# Designing a minibinder for the molybdopterin synthase sulfur carrier subunit

Our target is the sulfur carrier subunit of molybdopterin synthase from Pseudomonadota. Its site spans several strands, their neighboring loops and the C-terminal tail.

Target sequence: MMAVNVYLWASLRKFTNDKDILKIEATTIGELVSVLRRDFPGLKPFLDSGISFAINGELSNPNSNETIPDEAEIYIMQKLKGG

Starting binder, with 64 residues and three helices: PSEQELLNLANELKRRMRAVKANGGEASPAELEIMESLMERIVRMAARFPPLFRRIYDELGELQ

Here is the predicted structure of the unmutated complex.
């Protein structure tokens, strides 16, 4: 199983030890979210209601059951909600 | 789709994000729908222009 590159916005990096790119082993979005919640607990509030993933030109939600393509580039984005 | 189209979409989204931030961080449901549509269009172009998308992504994150 190959790790995927997970990119983070500047505002989220304080929850990932200032890393802008994470390498995470996951084959589905649900698995990715589980790893993020486990390894970076500061992200939990955003994963629950405030985040989207951009995956190879498609937006996906954290509760999607979608398979992640091999070698995908995943960009974590905060949902636009006014603040 | 062109680099200029991607730049135009990004600039419009950034303009709207700055306006929301200047107004105390509150956007109406209609404004959010427009901004989310812009984001979807930007993301769909990402594979065509990877270095430009990465730059736009970083800029959007700094505005958030």
């Amino acid at each position: 199983m190959m790790a995927v590159n997970v990119y983070l916005w500047a505002s989220l990096r304080k929850f990932t030890n200032d890393k802008d790119i994470l390498k995470i082993e996951a084959t589905t979005i649900g698995e990715l979210v589980s790893v993020l919640r486990r390894d970076f607990p500061g992200l939990k509030p955003f994963l629950d209601s405030g985040i989207s993933f951009a995956i190879n030109g498609e937006l996906s939600n954290p509760n999607s059951n979608e398979t992640i393509p091999d070698e995908a580039e995943i960009y974590i984005m905060q949902k636009l909600k006014g603040g | 789709p062109s680099e200029q189209e991607l730049l135009n979409l990004a600039n419009e989204l950034k303009r709207r994000m700055r306006a929301v931030k200047a107004n105390g961080g509150e956007a109406s449901p209609a404004e959010l729908e427009i901004m989310e549509s812009l984001m979807e269009r930007i993301v769909r172009m990402a594979a065509r222009f990877p270095p430009l998308f990465r730059r736009i992504y970083d800029e959007l994150g700094e505005l958030q």

At the outset, binder helix 3 sets Tyr57 among target Tyr7, Trp9, Tyr75 and Met77. Helix 2 rests Val43 near target Ala54 and Leu59, while binder Met17, Leu32 and Met35 gather around the tail's Leu80.

All structures and binding changes here are computed, not measured in the lab. Each variant is compared with the parent sequence, the best design so far, and only predicted improvements are carried forward.

## A27H and Y57V

True or false: would A27H with Y57V favor binding? False; the pair is predicted to disfavor it. Binder Tyr57 hydrogen-bonds to the backbone of target Tyr7, Leu8, Trp9 and Ile76, whereas the small valine only grazes target Trp9 and Met77. Binder His27 brushes the tail, probably too lightly to compensate.

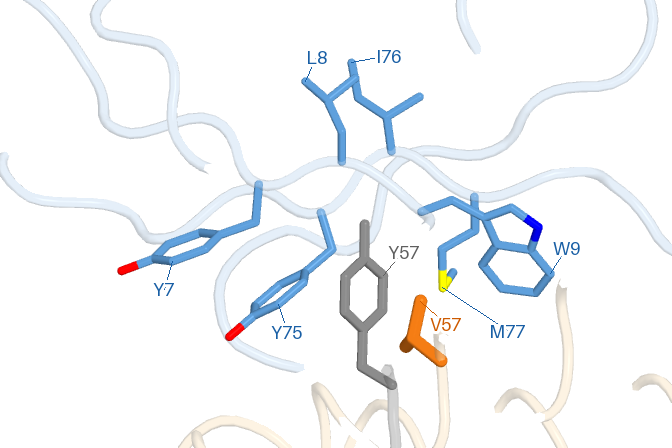
Y57V, with the old side chain gray, the new one orange, and target residues including Trp9 and Met77 blue. Throughout, dashed lines are the polar contacts of just the one model drawn; only those that persist from model to model count as bonds in the text.

## R15Q and L32R

How do R15Q and L32R change binding? They leave predicted binding as is. Binder position 15 makes no lasting contact either way. Arg32 gives up leucine's fit against target Leu80 and Lys81, suggesting that this contact is dispensable.

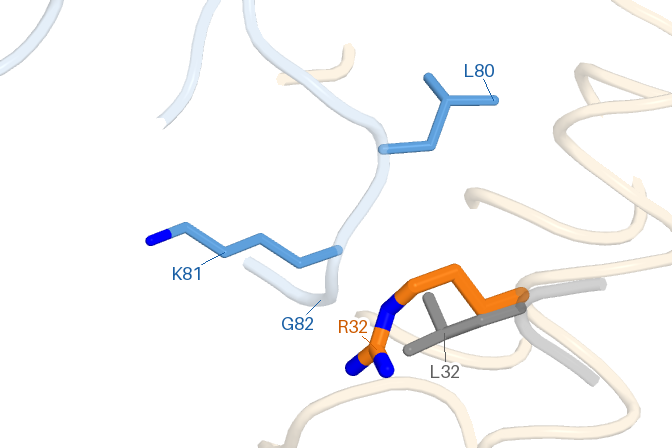
L32R beside target Leu80, Lys81 and Gly82.

## D58K and L60Y

What do D58K and L60Y do to the strength of the complex? Nothing notable, by prediction. Salt bridges to target Arg13 and Asp20 disappear, but binder Tyr60 keeps target Trp9, reaches Met77 and hydrogen-bonds to Gln78's backbone. Gains and losses may cancel.

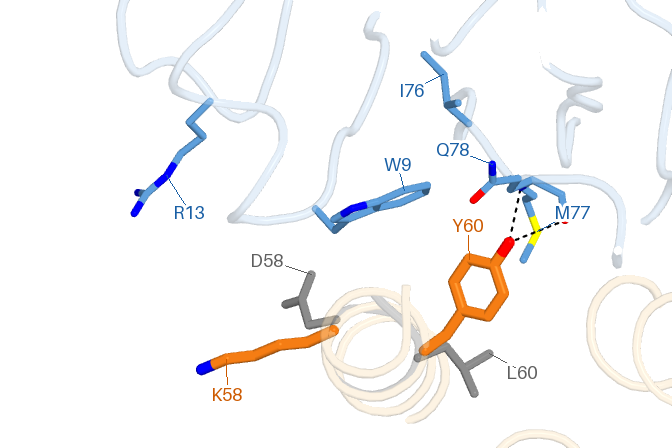
L60Y and D58K with target Trp9, Arg13, Met77 and Gln78.

## E36N and A46Q

Is binding impaired by E36N and A46Q? Not at all; predicted binding is enhanced, and both mutations join the parent sequence. Where alanine had no lasting contact, binder Gln46 meets target Asn56 and Tyr75 and hydrogen-bonds to the backbone of Gly57 and Glu73. A long, neutral amide suits exposed backbone. Binder position 36 still just skims target Leu80, though it may contribute too.

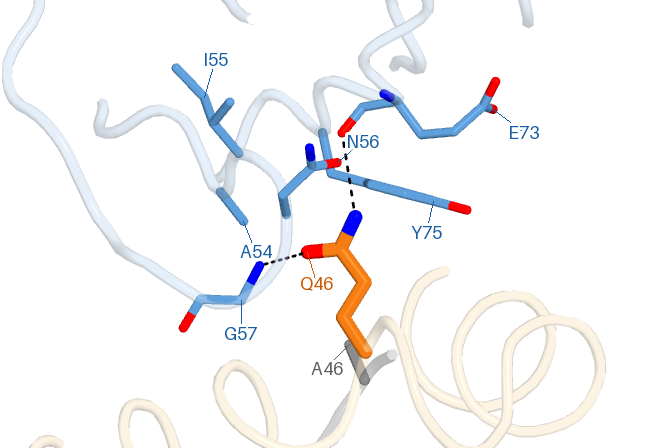
A46Q among target Asn56, Gly57, Glu73 and Tyr75.

## Q46R and E62D

True or false: would Q46R with E62D favor binding? False; modelled binding falls sharply. Binder Arg46 trades the backbone hydrogen bonds for a salt bridge to target Glu73, apparently a poor exchange. Binder position 62 keeps its faint contact with target Ala10.

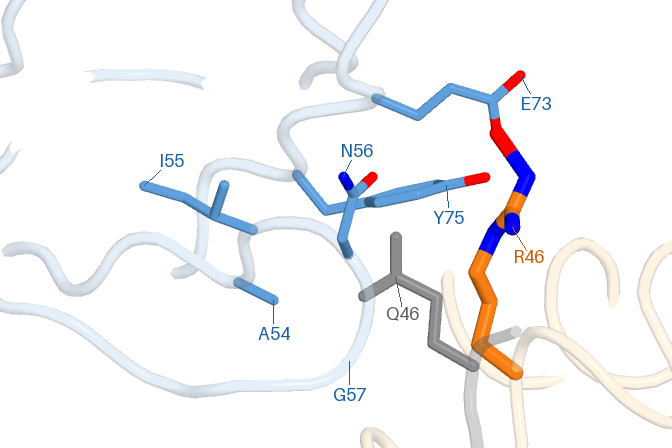
Q46R near target Gly57, Glu73 and Tyr75.

## Y57F and G61F

How do Y57F and G61F change binding? They erode it in the prediction. Binder Phe57 keeps the ring's packing but, lacking a hydroxyl, loses the backbone hydrogen bonds. Binder Phe61 adds contact with target Trp9, Met77 and Gln78, so extra hydrophobic surface seems no substitute.

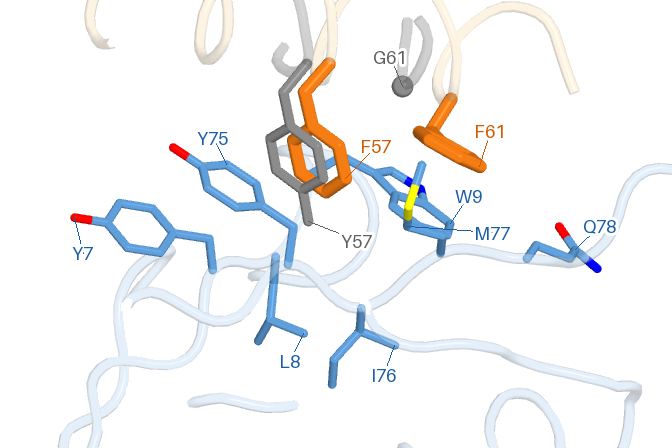
Y57F and G61F with target Trp9, Ile76, Met77 and Gln78.

## E26Q and R44L

What do E26Q and R44L do to the complex? Its computed strength hardly moves. Binder Gln26 grazes target Gly83, and Leu44, like the arginine before it, only brushes target Gly57. Both side chains appear peripheral.

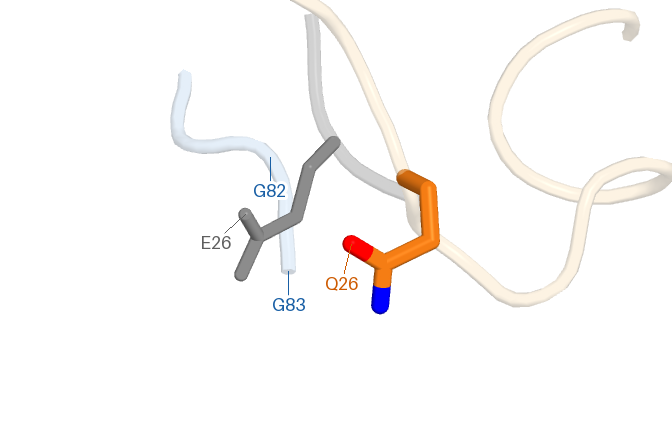
E26Q beside target Gly82 and Gly83.

## A10G and Q46A

Is binding impaired by A10G and Q46A? Yes, predicted binding is impaired. Restoring binder Ala46 removes glutamine's contacts, which supports their importance. Binder Gly10 lies off the interface, but could also hurt by loosening helix 1.

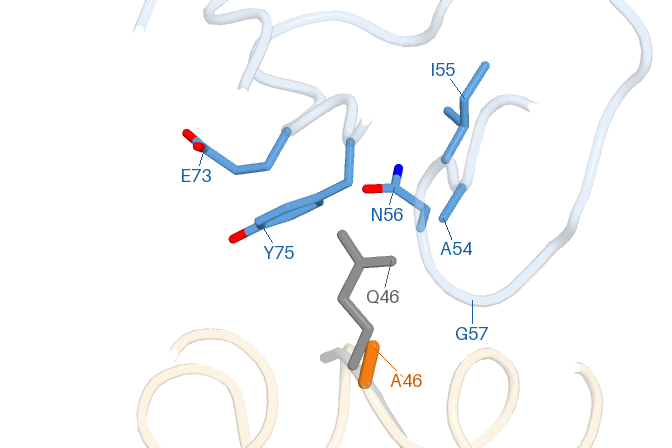
Q46A facing target Asn56, Gly57, Glu73 and Tyr75.

## A27L and Q46Y

True or false: would A27L with Q46Y favor binding? False; weaker binding is expected. Binder Tyr46 lies against target Asn56, Glu73 and Tyr75 without bonding to backbone, so filling the space seems insufficient. Binder Leu27 merely skims the tail.

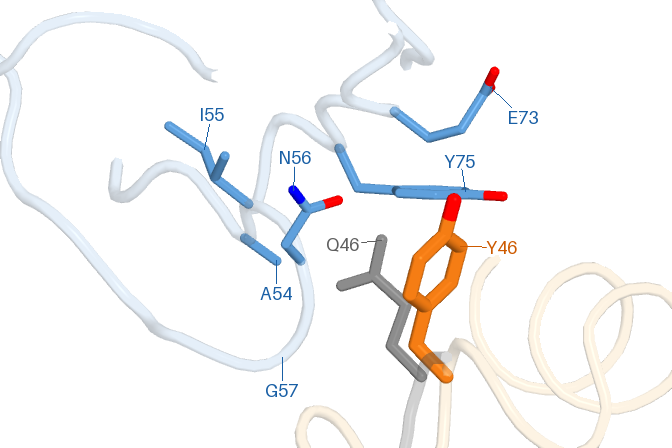
Q46Y with target Asn56, Glu73 and Tyr75.

## E26N and N36Y

How do E26N and N36Y change binding? They erode modelled binding. Yet binder Tyr36 gains packing and a backbone hydrogen bond at target Leu80, and binder Asn26 brushes the tail's Gly83. The contacts do not explain this loss.

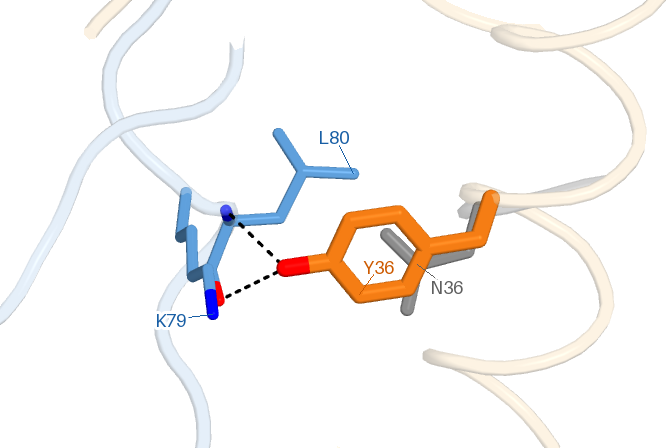
N36Y beside target Lys79 and Leu80.

## Q46R and Q64R

What do Q46R and Q64R do to the complex? They are predicted to weaken it greatly. Binder Arg46 again swaps backbone bonds for the salt bridge to target Glu73. Binder Arg64 loses contact with target Trp9 and a bond to Gln78's backbone, perhaps adding to the cost.

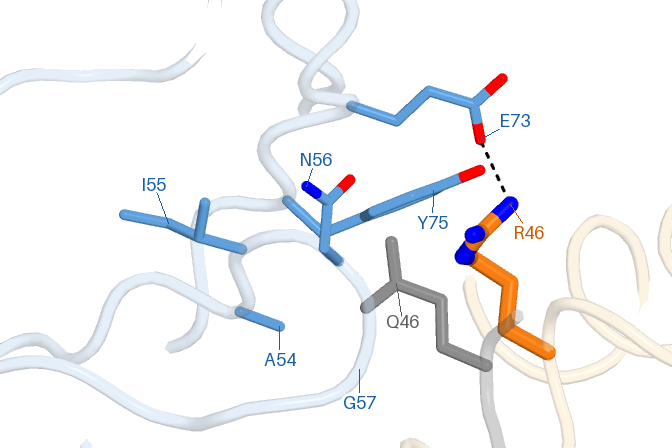
Q46R among target Asn56, Gly57 and Glu73.

## A27M and D58L

Is binding impaired by A27M and D58L? No, predicted binding is preserved. Binder Met27 settles against target Lys81 and Gly82, its backbone bonding to Gly83's. Binder Leu58 forfeits the salt bridge to target Arg13, which is presumably either minor or compensated.

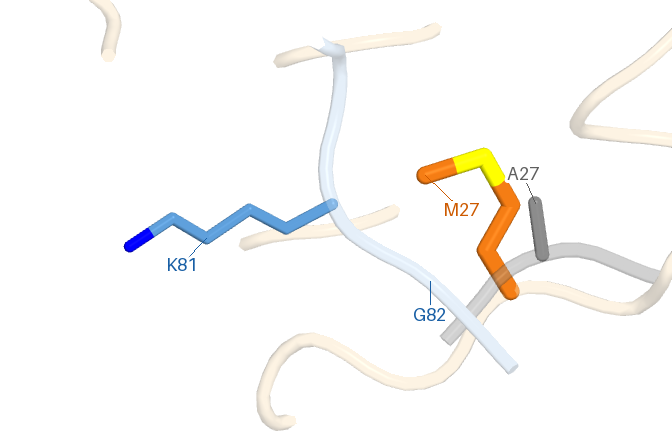
A27M beside target Lys81 and Gly82.

## G61S and E62R

True or false: would G61S with E62R favor binding? True, by prediction, and both enter the parent sequence. Where glycine only grazed target Trp9, binder Ser61 nestles against target Trp9 and Ala10 and hydrogen-bonds to the latter's backbone. Binder Arg54 also trades its salt bridge to target Asp20 for a hydrogen bond to Tyr7. These gains may outweigh any repulsion between binder Arg62 and target Arg13.

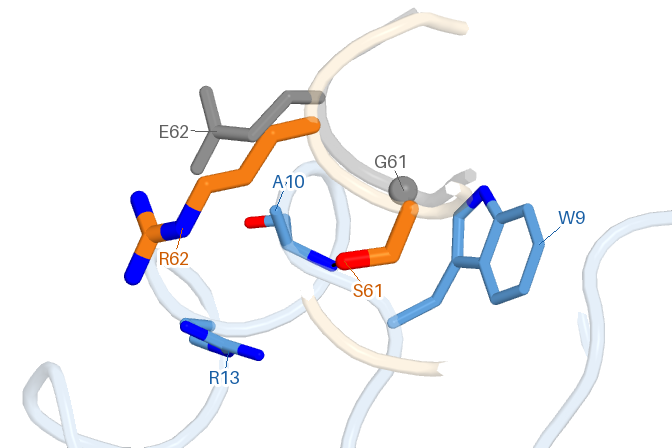
G61S and E62R with target Trp9, Ala10 and Arg13.

## E26K and A47N

How do E26K and A47N change binding? They boost computed binding, and both are kept. Binder Asn47, on helix 2, hydrogen-bonds to target Asn56, which alanine's side chain cannot do. Binder Lys26 stays in loose contact with the tail. The new bond is a plausible cause, but neither mutation is tested alone.

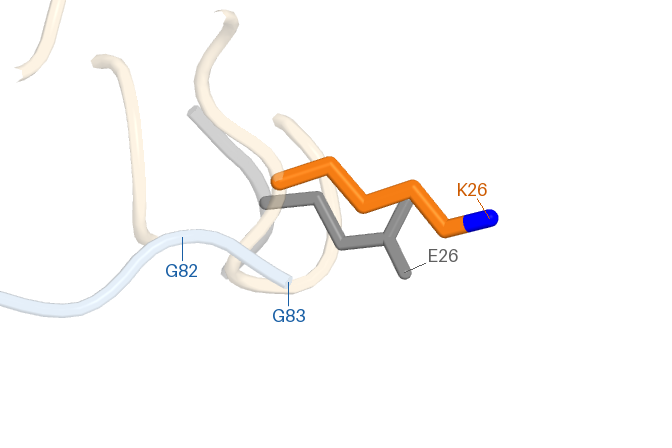
E26K near target Gly82 and Gly83.

## M35W and N36K

What do M35W and N36K do to the complex? Its predicted strength drops steeply. Binder Trp35 keeps target Leu80 and reaches Gly82, but binder Met17 and position 36 lose their contacts with that leucine. The bulky ring may disturb the cluster around it.

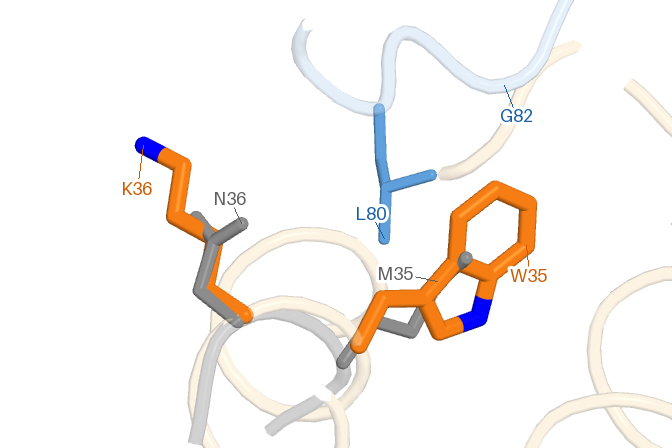
M35W and N36K with target Leu80 and Gly82.

## L32F and Y57H

Is binding impaired by L32F and Y57H? Yes, severely so in the prediction. Binder His57 still bonds to target Ile76's backbone but seems too short to bridge to that of Tyr7, Leu8 and Trp9. Binder Phe32 adds contact with target Leu80 without rescuing the variant.

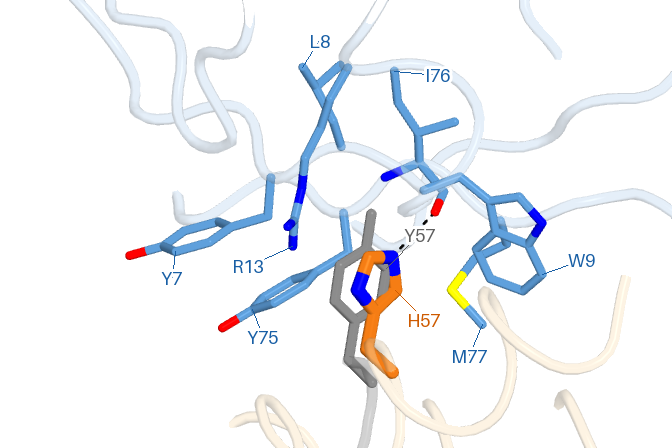
Y57H among target Tyr7, Leu8, Trp9 and Ile76.

## F53L and R62A

True or false: would F53L with R62A favor binding? False; far weaker binding is expected. Binder Ala62 removes a positive charge near target Arg13, but binder Leu53 loses phenylalanine's contact with target Tyr75. Binder Met35, Met39 and Gln46 shed contacts too, hinting at a wider shift.

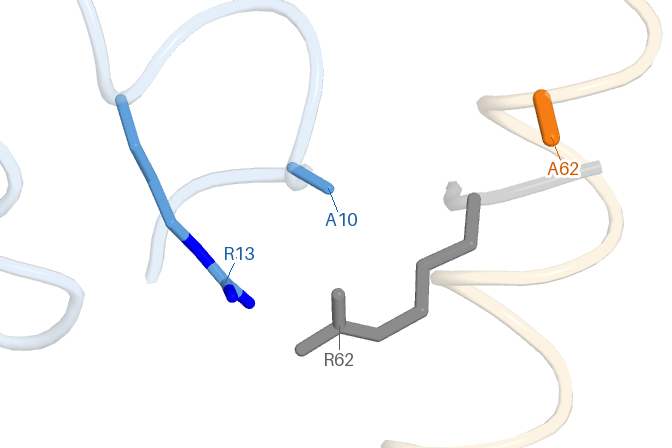
R62A near target Ala10 and Arg13.

## M35V and Y57M

How do M35V and Y57M change binding? They erode predicted binding heavily. Binder Met57 retains only target Tyr75 and Met77, with no backbone bonds. Binder Val35 still meets target Leu80, but neighboring contacts with the tail slip away. Both regions may contribute.

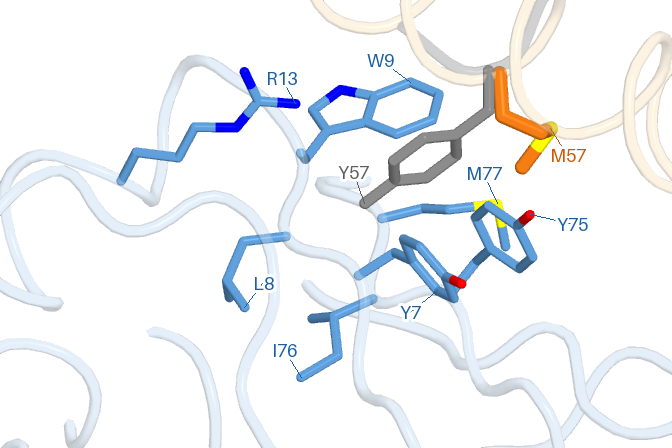
Y57M with target Tyr7, Trp9, Tyr75 and Met77.

## V43F and Q46G

What do V43F and Q46G do to the complex? They greatly weaken it, as modelled. Binder Phe43 loses valine's contact with target Gly57 and Glu58, binder Gly46 makes no lasting contact, and Asn47's bond to target Asn56 breaks. Crowding and a more flexible helix 2 could both be involved.

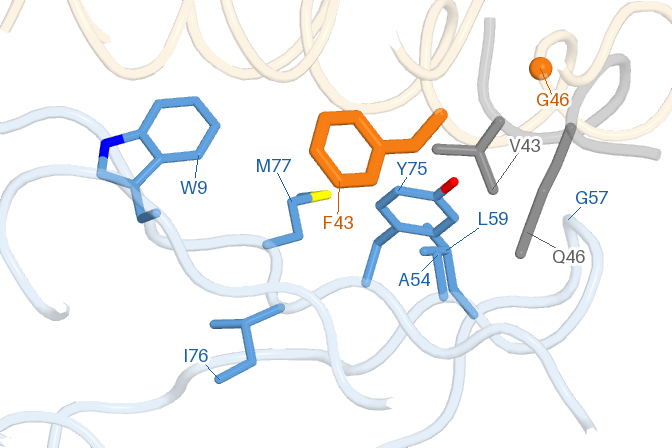
V43F and Q46G with target Ala54, Gly57, Leu59 and Tyr75.

## What this target wants

The best design carries E26K, E36N, A46Q, A47N, G61S and E62R. It is predicted to bind far better than the start, with a confidently modelled interface.

Final sequence: PSEQELLNLANELKRRMRAVKANGGKASPAELEIMNSLMERIVRMQNRFPPLFRRIYDELSRLQ

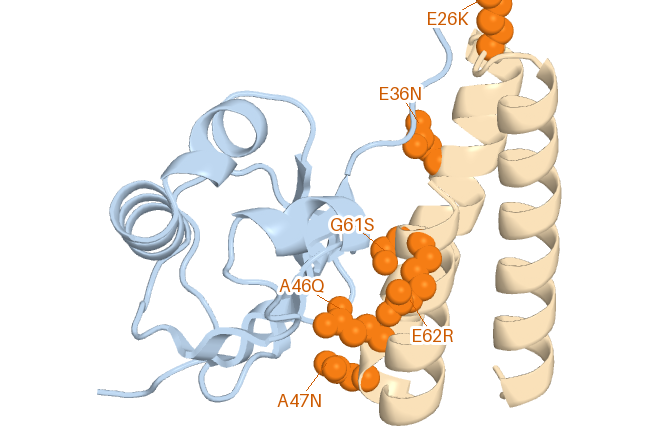
The final complex, with the target pale blue, the binder pale orange, and side chains that differ from the start as orange spheres.

The predictions favor side chains that hydrogen-bond to the target's backbone while fitting closely against it. Binder Tyr57 does this between target Tyr7–Trp9 and Ile76, and binder Gln46 around target Asn56, Gly57 and Glu73. Every variant replacing either fares worse, though always alongside a second mutation. The small polar binder residues Ser61 and Asn47 extend the hydrogen bonding, each as part of a favorable pair.

Around these, the favored binder keeps a compact Val43, an aromatic Phe53 against target Tyr75, and flexible Met17, Met35 and Met39 around target Leu80. Binder positions 15, 32, 44 and 58 appear more forgiving. The predictions argue against trading the backbone bonds for a salt bridge or extra hydrophobic surface, and suggest caution with large aromatic side chains at binder positions 35, 36 and 43.